Side-chain replacements in a minibinder against HpxZ

The target was the bacterial oxalurate catabolism protein HpxZ.

Target sequence: MKNEAINQPATVAEVTAAFYRYEQALVSNDIAVLDELFWHDERTVRLGAGENLYGIEAIRAFRAARPSAGLNRRLQNTVITTFGDDFAVCSTEFTRVGSEKIGRQQQTWVKLPVGWRIVAAQVSLMG

Starting binder sequence: NRPLTPTEEKRLDFLRKLLRRVQRKIRRYLAQGGEEGLRKARMLQRAEAVILRFMRRLRNGDSGDFEDAN

Modelled complex:
């Protein structure tokens, strides 16, 4: 049995660009890009620190309701791992001014015909 | 209840449009029926409940509940 290629440089570069495009959209509250980068499907899941969101429609509601203040953050210990040319897990820690808690985020990315999309995400706070 | 800010009004209007779209899909899946139709309707009803909850939070000024960064 052959193993799938792990961390092919071109695939890592593609996912890394998508990951940081998401980060830029998050800290600037660019709702259009945030919506673009999540999979538009009823099966998409986002488990947040304060709510569990099943399906793209719930995720859209969350973004519309979320305040734009306080989104800036600093990432650390980011790990991006790709399997083949169309699947990735992106993991990171983050901190925010005014909080001593370490946040953690994991995202599952899949390359669809329209490009790389987040199909599942989780955010938690240590504490 | 205090008057909503223009930003809050825009967000609420977006949520109302989203809510109507979800409710139409629920009706379509209920009309389709069967196990698949009912399953899809139940999933969308869960999203409907979330939308309604966020609309209530927005009207009540509970923005502090959104400490999530993702």
């Amino acid at each position: 049995m052959k193993n799938e290629a792990i961390n092919q440089p071109a695939t890592v570069a593609e996912v890394t660009a998508a990951f940081y495009r998401y980060e830029q959209a998050l800290v600037s509250n660019d709702i259009a890009v945030l919506d673009e980068l999540f999979w538009h499907d009823e099966r998409t899941v986002r488990l947040g620190a304060g709510e569990n969101l099943y399906g793209i429609e719930a995720i859209r509601a969350f973004r519309a309701a979320r305040p734009s203040a306080g989104l800036n953050r600093r990432l650390q210990n980011t790990v991006i791992t790709t399997f083949g040319d169309d699947f990735a897990v992106c993991s990171t820690e983050f901190t925010r001014v005014g909080s001593e808690k370490i946040g953690r985020q994991q995202q599952t990315w899949v390359k669809l015909p329209v490009g790389w999309r987040i199909v599942a995400a989780q955010v938690s706070l240590m504490g | 209840n205090r008057p909503l800010t223009p930003t809050e009004e825009k967000r609420l209007d977006f949520l109302r449009k989203l809510l109507r779209r979800v409710q139409r899909k629920i009706r379509r899946y209920l009309a389709q029926g069967g196990e698949e139709g009912l399953r899809k309707a139940r999933m969308l009803q869960r999203a409907e409940a979330v939308i309604l909850r966020f609309m209530r939070r927005l009207r009540n000024g509970d923005s502090g509940d959104f400490e999530d960064a993702n």

All structures and binding effects described here were predicted by computer, and none was measured.

Trial 1 changed the binder's arginine 11 to leucine in helix 1 and phenylalanine 54 to lysine in helix 2. Predicted affinity was far lower, and the starting design remained the incumbent, the best design so far. Arg11 had touched target Ala64 and hydrogen bonded to the backbone of Arg66, while Phe54 had rested on target Leu53, Ala61, Phe62 and Ala65. The variant could not be placed reliably on the target. A charged lysine probably suited that nonpolar patch poorly, but either replacement could have been responsible.

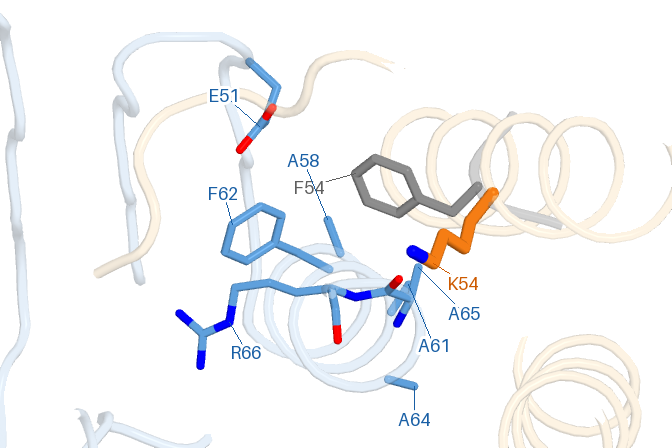
Phenylalanine 54 to lysine, overlaid on the incumbent's pose near target Ala61, Phe62 and Ala65, with the old side chain gray, the new one orange and target residues blue. Throughout, dashed lines are the polar contacts of just the one model drawn; only those that persist from model to model count as bonds in the text.

Trial 2 changed both phenylalanine 66 and alanine 69 to tryptophan in the binder's terminal loop. Predicted affinity was about the same, so the incumbent stayed. Trp66 kept the phenylalanine's contacts with target Phe62 and Pro67 but lost Ala65 and Arg66. Position 69 traded target Phe94 for Gly70, Leu71 and Arg96. The larger rings rearranged the packing without evident benefit.

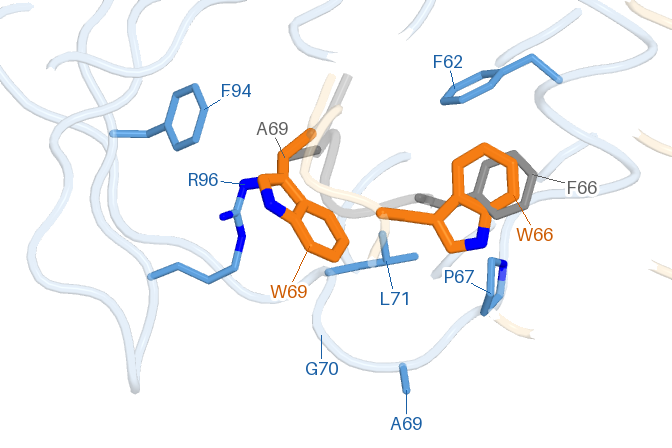
Phenylalanine 66 and alanine 69 to tryptophan, with target Phe62, Pro67, Leu71, Phe94 and Arg96.

In trial 3, changing the binder's asparagine 70 to aspartate left predicted affinity essentially unchanged, and the replacement was not kept. Both residues hydrogen bonded to target Tyr22 and Gln105. The aspartate lost a backbone hydrogen bond to target Arg46 and lay against Tyr22 and Leu26 instead of Gln105 and Val123. These similarly shaped side chains appeared interchangeable here.

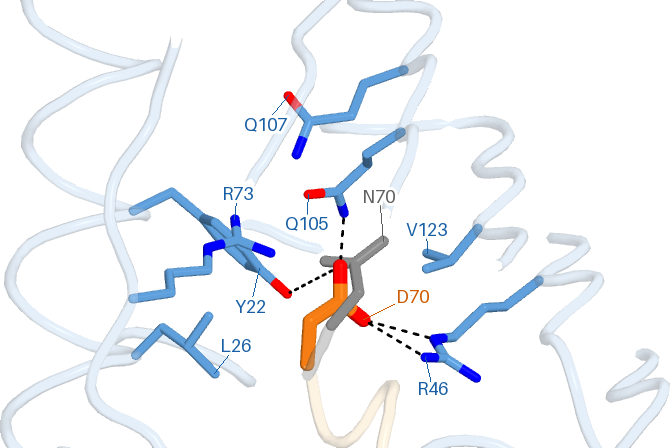
Asparagine 70 to aspartate, with target Tyr22, Leu26, Arg46 and Gln105.

Trial 4 changed threonine 7 to aspartate in helix 1 and leucine 58 to isoleucine in helix 2. Predicted affinity was far higher, and this variant became the incumbent. Neither original binder residue had touched the target consistently. Now Asp7 grazed target Pro67 and Ser68, and Ile58 sat against Ala65. Binder Ala47 also reached target Glu57, while binder Val50 left target Ala58. Isoleucine branches closer to the backbone than leucine and may have fitted more snugly, but the effects of the two replacements could not be separated.

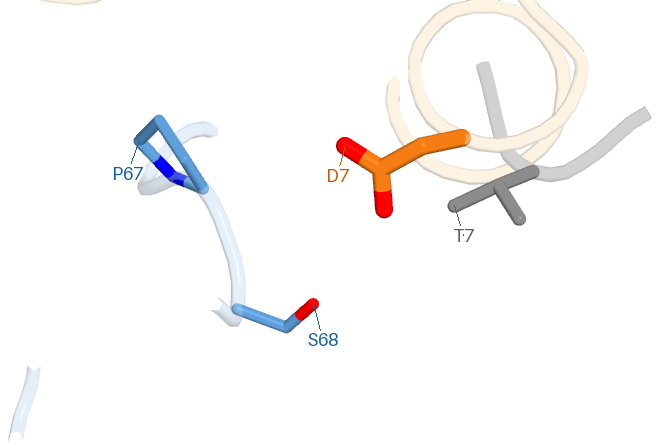
Threonine 7 to aspartate, with target Pro67 and Ser68.

Trial 5, valine 22 to glutamate in the binder's first helix, gave lower predicted affinity and was set aside. Val22 had leaned on target Glu57. The glutamate kept that contact but brought its own negative charge close, suggesting that a small, uncharged side chain was a better neighbor.

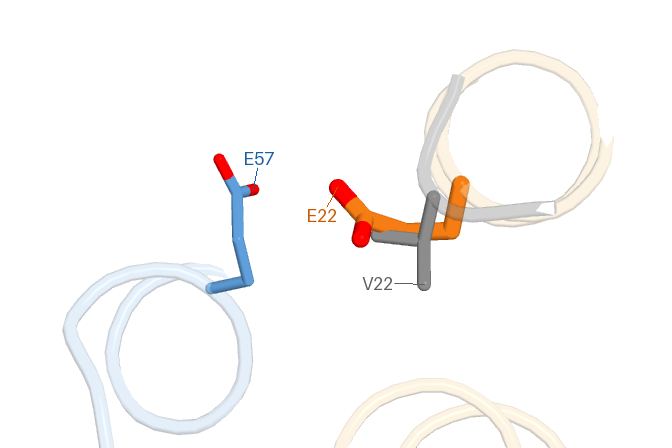
Valine 22 to glutamate, with target Glu57.

Trial 6 changed the binder's phenylalanine 54 to leucine and alanine 69 to tyrosine. The pair had lower predicted affinity, and the incumbent stood. Leu54 still met target Ala61, Phe62 and Ala65 but no longer reached Glu51 or Leu53. Tyr69 lay against target Leu26 and Arg73, whereas the alanine had made a backbone hydrogen bond to Arg73. Binder Leu15 also lost target Ala64. Leucine's smaller surface was a plausible cause, though the tyrosine may have contributed.

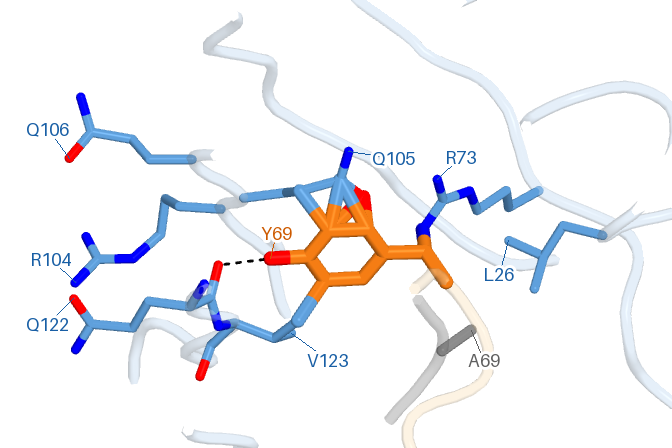
Alanine 69 to tyrosine, with target Leu26 and Arg73.

Trial 7 changed leucine 18 to glutamate in helix 1 and methionine 43 to asparagine in helix 2. Predicted affinity hardly moved, and neither was retained. Binder Leu18 had touched target Arg60 and Ala61, whereas Glu18 formed a salt bridge with Arg60 but approached the negative Glu57. Binder Asn43 hydrogen bonded to target Glu42, which methionine had only brushed, and binder Lys40 gained a salt bridge to the same residue. The new attractions may have been offset by repulsion and lost nonpolar packing.

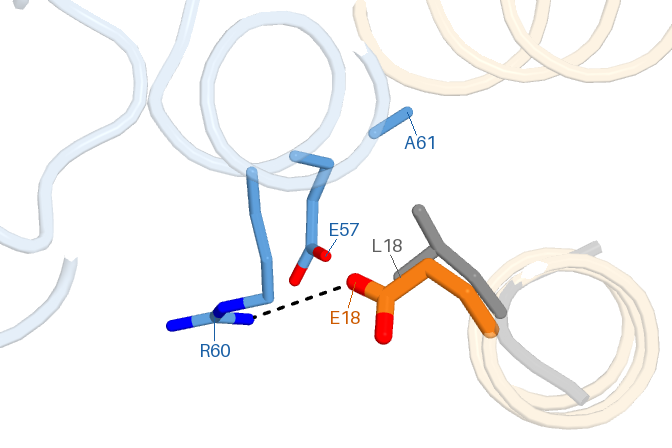
Leucine 18 to glutamate, with target Glu57, Arg60 and Ala61.

When trial 8 changed alanine 47 to isoleucine in the binder's second helix, predicted affinity was far lower, so alanine stayed. Both side chains contacted target Glu57 and Ala58, but neighboring binder Arg46 lost its contact with target Tyr54. Alanine lets helices approach closely, and the bulkier isoleucine probably crowded this spot.

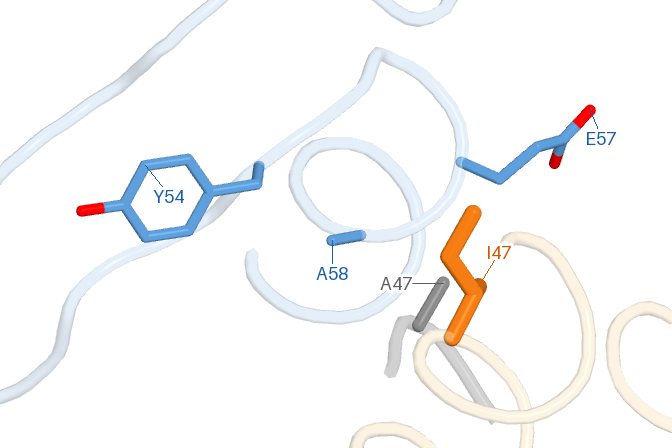
Alanine 47 to isoleucine, with target Tyr54, Glu57 and Ala58.

Trial 9 changed arginine 57 to tyrosine in helix 2 and glutamate 67 to glutamine in the loop. Predicted affinity was lower, leaving the incumbent in place. Binder Arg57 had formed a salt bridge with target Glu51, and the neutral tyrosine found no lasting partner. Binder Gln67 only skimmed target Leu125, against which the glutamate had rested. Losing the charge pair was a likely cost, although it was not tested alone.

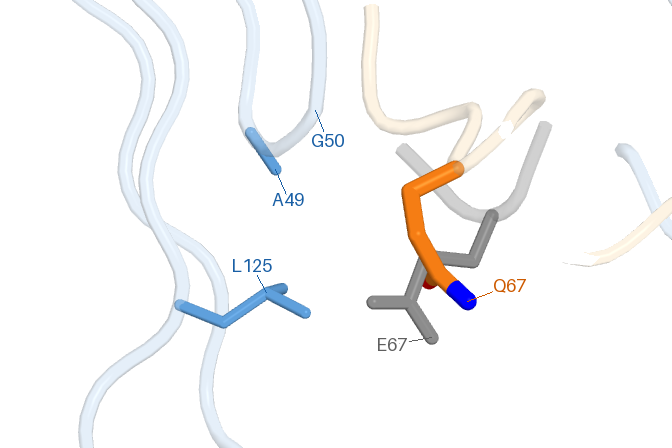
Glutamate 67 to glutamine, with target Ala49, Gly50 and Leu125.

Trial 10, methionine 43 to histidine in the binder's second helix, gave higher predicted affinity and a new incumbent. Methionine had made only glancing contact with target Glu42 and Tyr54. Histidine settled against Glu42 and hydrogen bonded to its backbone, although binder Ile51 lost target Ala61. A rigid ring offering both a packing surface and a polar nitrogen may explain the gain.

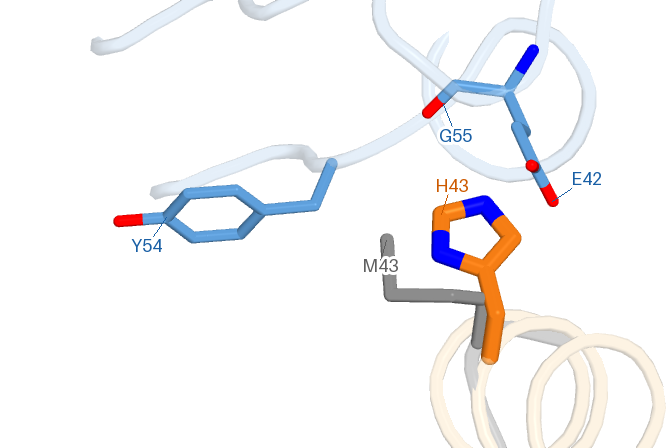
Methionine 43 to histidine, with target Glu42, Tyr54 and Gly55.

Trial 11 changed valine 22 to arginine in helix 1 and arginine 39 to lysine in helix 2. Predicted affinity was far lower, and both were discarded. Binder Arg22 formed a salt bridge with target Glu57 but came near the positive Arg60. Meanwhile binder Lys25 lost its own bridge to Glu57, and binder Leu18 left Arg60. The shorter Lys39 scarcely reached target Glu42, the arginine's salt-bridge partner. The new charge pair apparently could not make up for these combined losses.

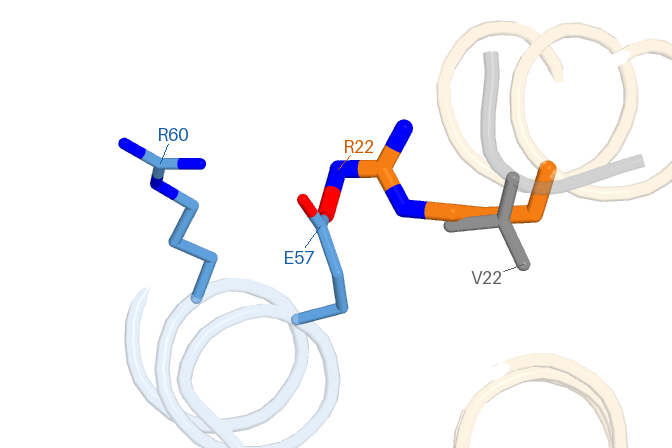
Valine 22 to arginine, with target Glu57 and Arg60.

In trial 12, changing the binder's arginine 11 to isoleucine led to lower predicted affinity, so arginine stayed. In the incumbent it hydrogen bonded to the backbone of target Ala65 and lay along Pro67. Isoleucine only grazed target Ala64 and Ala65, and binder Leu15 lost contact with both. Despite new contacts from binder Val50 and Asp68, a short nonpolar side chain seemed a poor substitute for arginine's reach and hydrogen bonding.

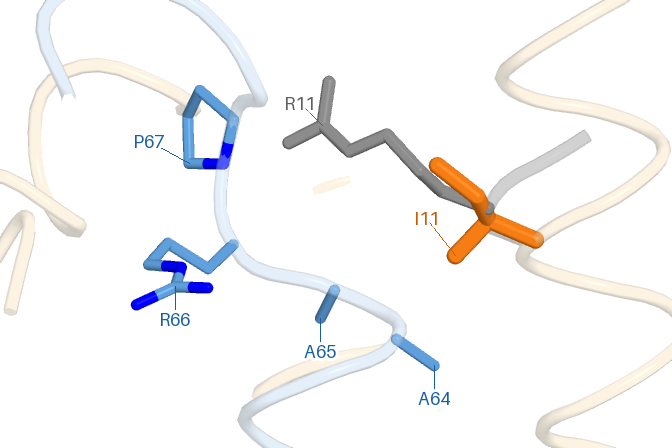
Arginine 11 to isoleucine, with target Ala64, Ala65, Arg66 and Pro67.

Trial 13 changed aspartate 68 to glutamate in the binder's loop. With predicted affinity about level, the incumbent remained. Asp68 had formed a salt bridge with target Arg96 and touched Val123, while Glu68 merely brushed Arg96 and Leu125. Binder Asn70 lost hydrogen bonds to target Arg63 and Arg73, and binder Arg21 gained a salt bridge with target Glu57. Either these shifts balanced or the loop contacts contributed little.

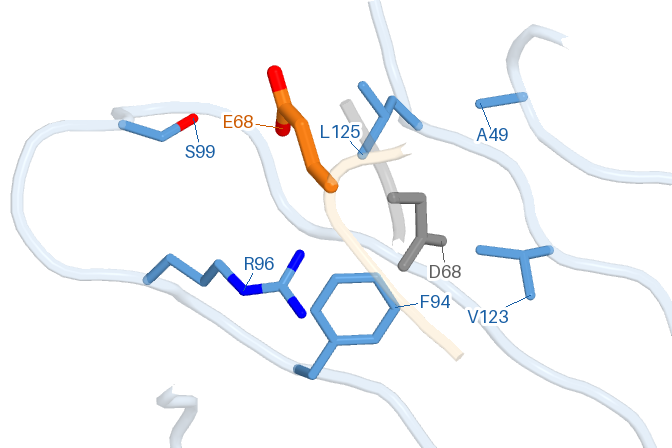
Aspartate 68 to glutamate, with target Arg96, Val123 and Leu125.

Trial 14 changed phenylalanine 14 to alanine in helix 1 and serine 63 to aspartate in the loop. Predicted affinity was higher, and both passed into the new incumbent. Binder Ala14 kept only a trace of the ring's contact with target Ala64, while binder Asp63 rested on target Pro67, which serine had hardly reached. Binder Arg21 gained a salt bridge with target Glu57, but that had also appeared in trial 13 without a net benefit. The contacts did not clearly explain the gain or assign it to either replacement.

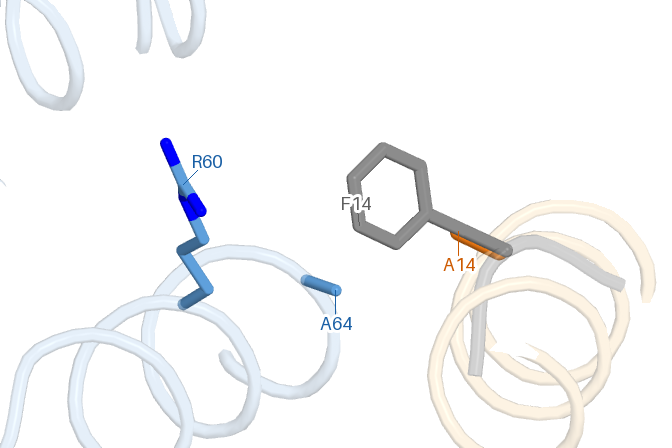
Phenylalanine 14 to alanine, with target Arg60 and Ala64.

Trial 15 changed aspartate 65 to asparagine and phenylalanine 66 to serine in the binder's loop. There was little difference in predicted affinity, and the incumbent stayed. Asp65 had skimmed target Glu51, and Phe66 had covered target Phe62, Ala65, Arg66 and Pro67. Neither new residue held a persistent contact, though binder Glu67 gained a salt bridge with target Lys101 and packing against Leu125. The ring's broad contact appeared dispensable, perhaps because the loop could rearrange.

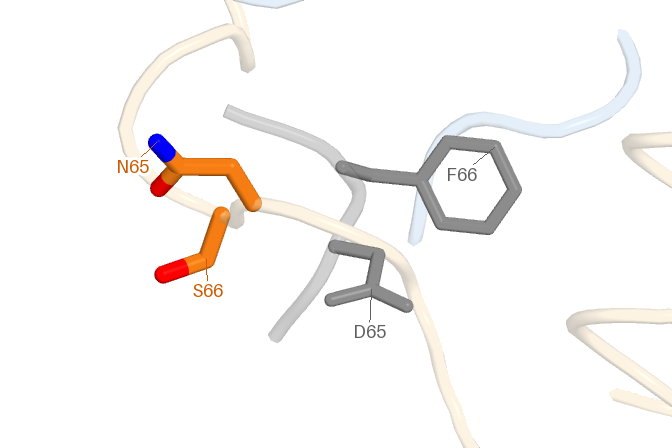
Aspartate 65 to asparagine and phenylalanine 66 to serine, with the old binder overlaid on the new pose and no target residue near enough to draw.

Trial 16 changed aspartate 7 to arginine and arginine 11 to tryptophan in the binder's first helix. Predicted affinity was far lower, and neither was kept. Asp7 had hydrogen bonded to target Ser68, and Arg11 had engaged the backbone of target Ala65 while touching Pro67. No dependable binding arrangement emerged for the variant. The reversed charge, the bulky ring or both may have disrupted these polar contacts.

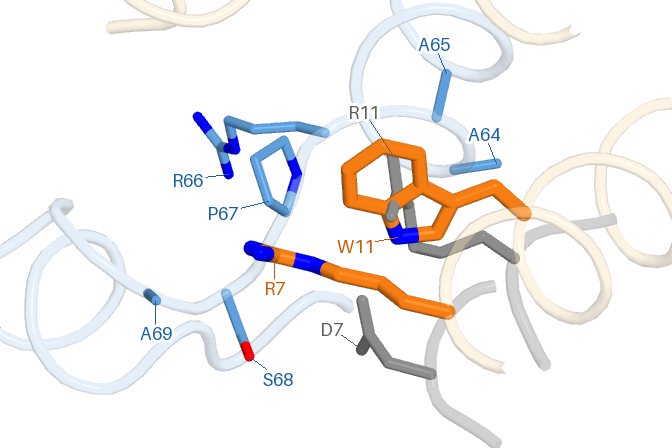
Aspartate 7 to arginine and arginine 11 to tryptophan, with target Ala65, Pro67 and Ser68.

The best design overall came from trial 14, with a confidently modelled interface and far higher predicted affinity than the start. It carried threonine 7 to aspartate, phenylalanine 14 to alanine, methionine 43 to histidine, leucine 58 to isoleucine and serine 63 to aspartate.

Final binder sequence: NRPLTPDEEKRLDALRKLLRRVQRKIRRYLAQGGEEGLRKARHLQRAEAVILRFMRRIRNGDDGDFEDAN

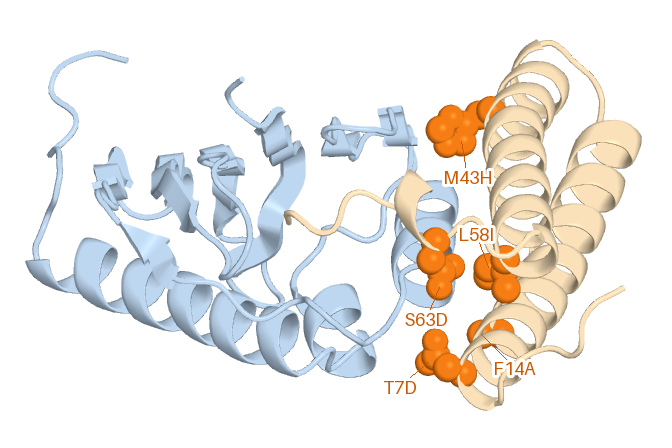
The final complex, with the target pale blue, the binder pale orange and side chains that differ from the start as orange spheres.

The predictions favored a binder whose helices covered the target surface from Glu57 to Ala65 with well-fitted nonpolar side chains. On the binder, that meant leucines at 15 and 18, a small uncharged residue at 22, alanine at 47 and, judging from paired replacements, phenylalanine at 54 and isoleucine at 58. Around this core they favored hydrogen bonds from binder Arg11 and His43 to the target backbone, and probably from binder Asp7 to target Ser68. Positive binder residues matched the target's glutamates: Arg21 and Lys25 with Glu57, Arg39 with Glu42, and Arg57 with Glu51.

Predicted affinity was lower in variants with added bulk at binder position 47, either charge at 22, a nonpolar residue at 11, no ring at 54, or no arginine at 39 or 57, though several of these were seen only alongside another replacement. Large rings at 14 and 66 appeared unnecessary, and no variant that altered binder positions 65 to 70 had clearly higher predicted affinity.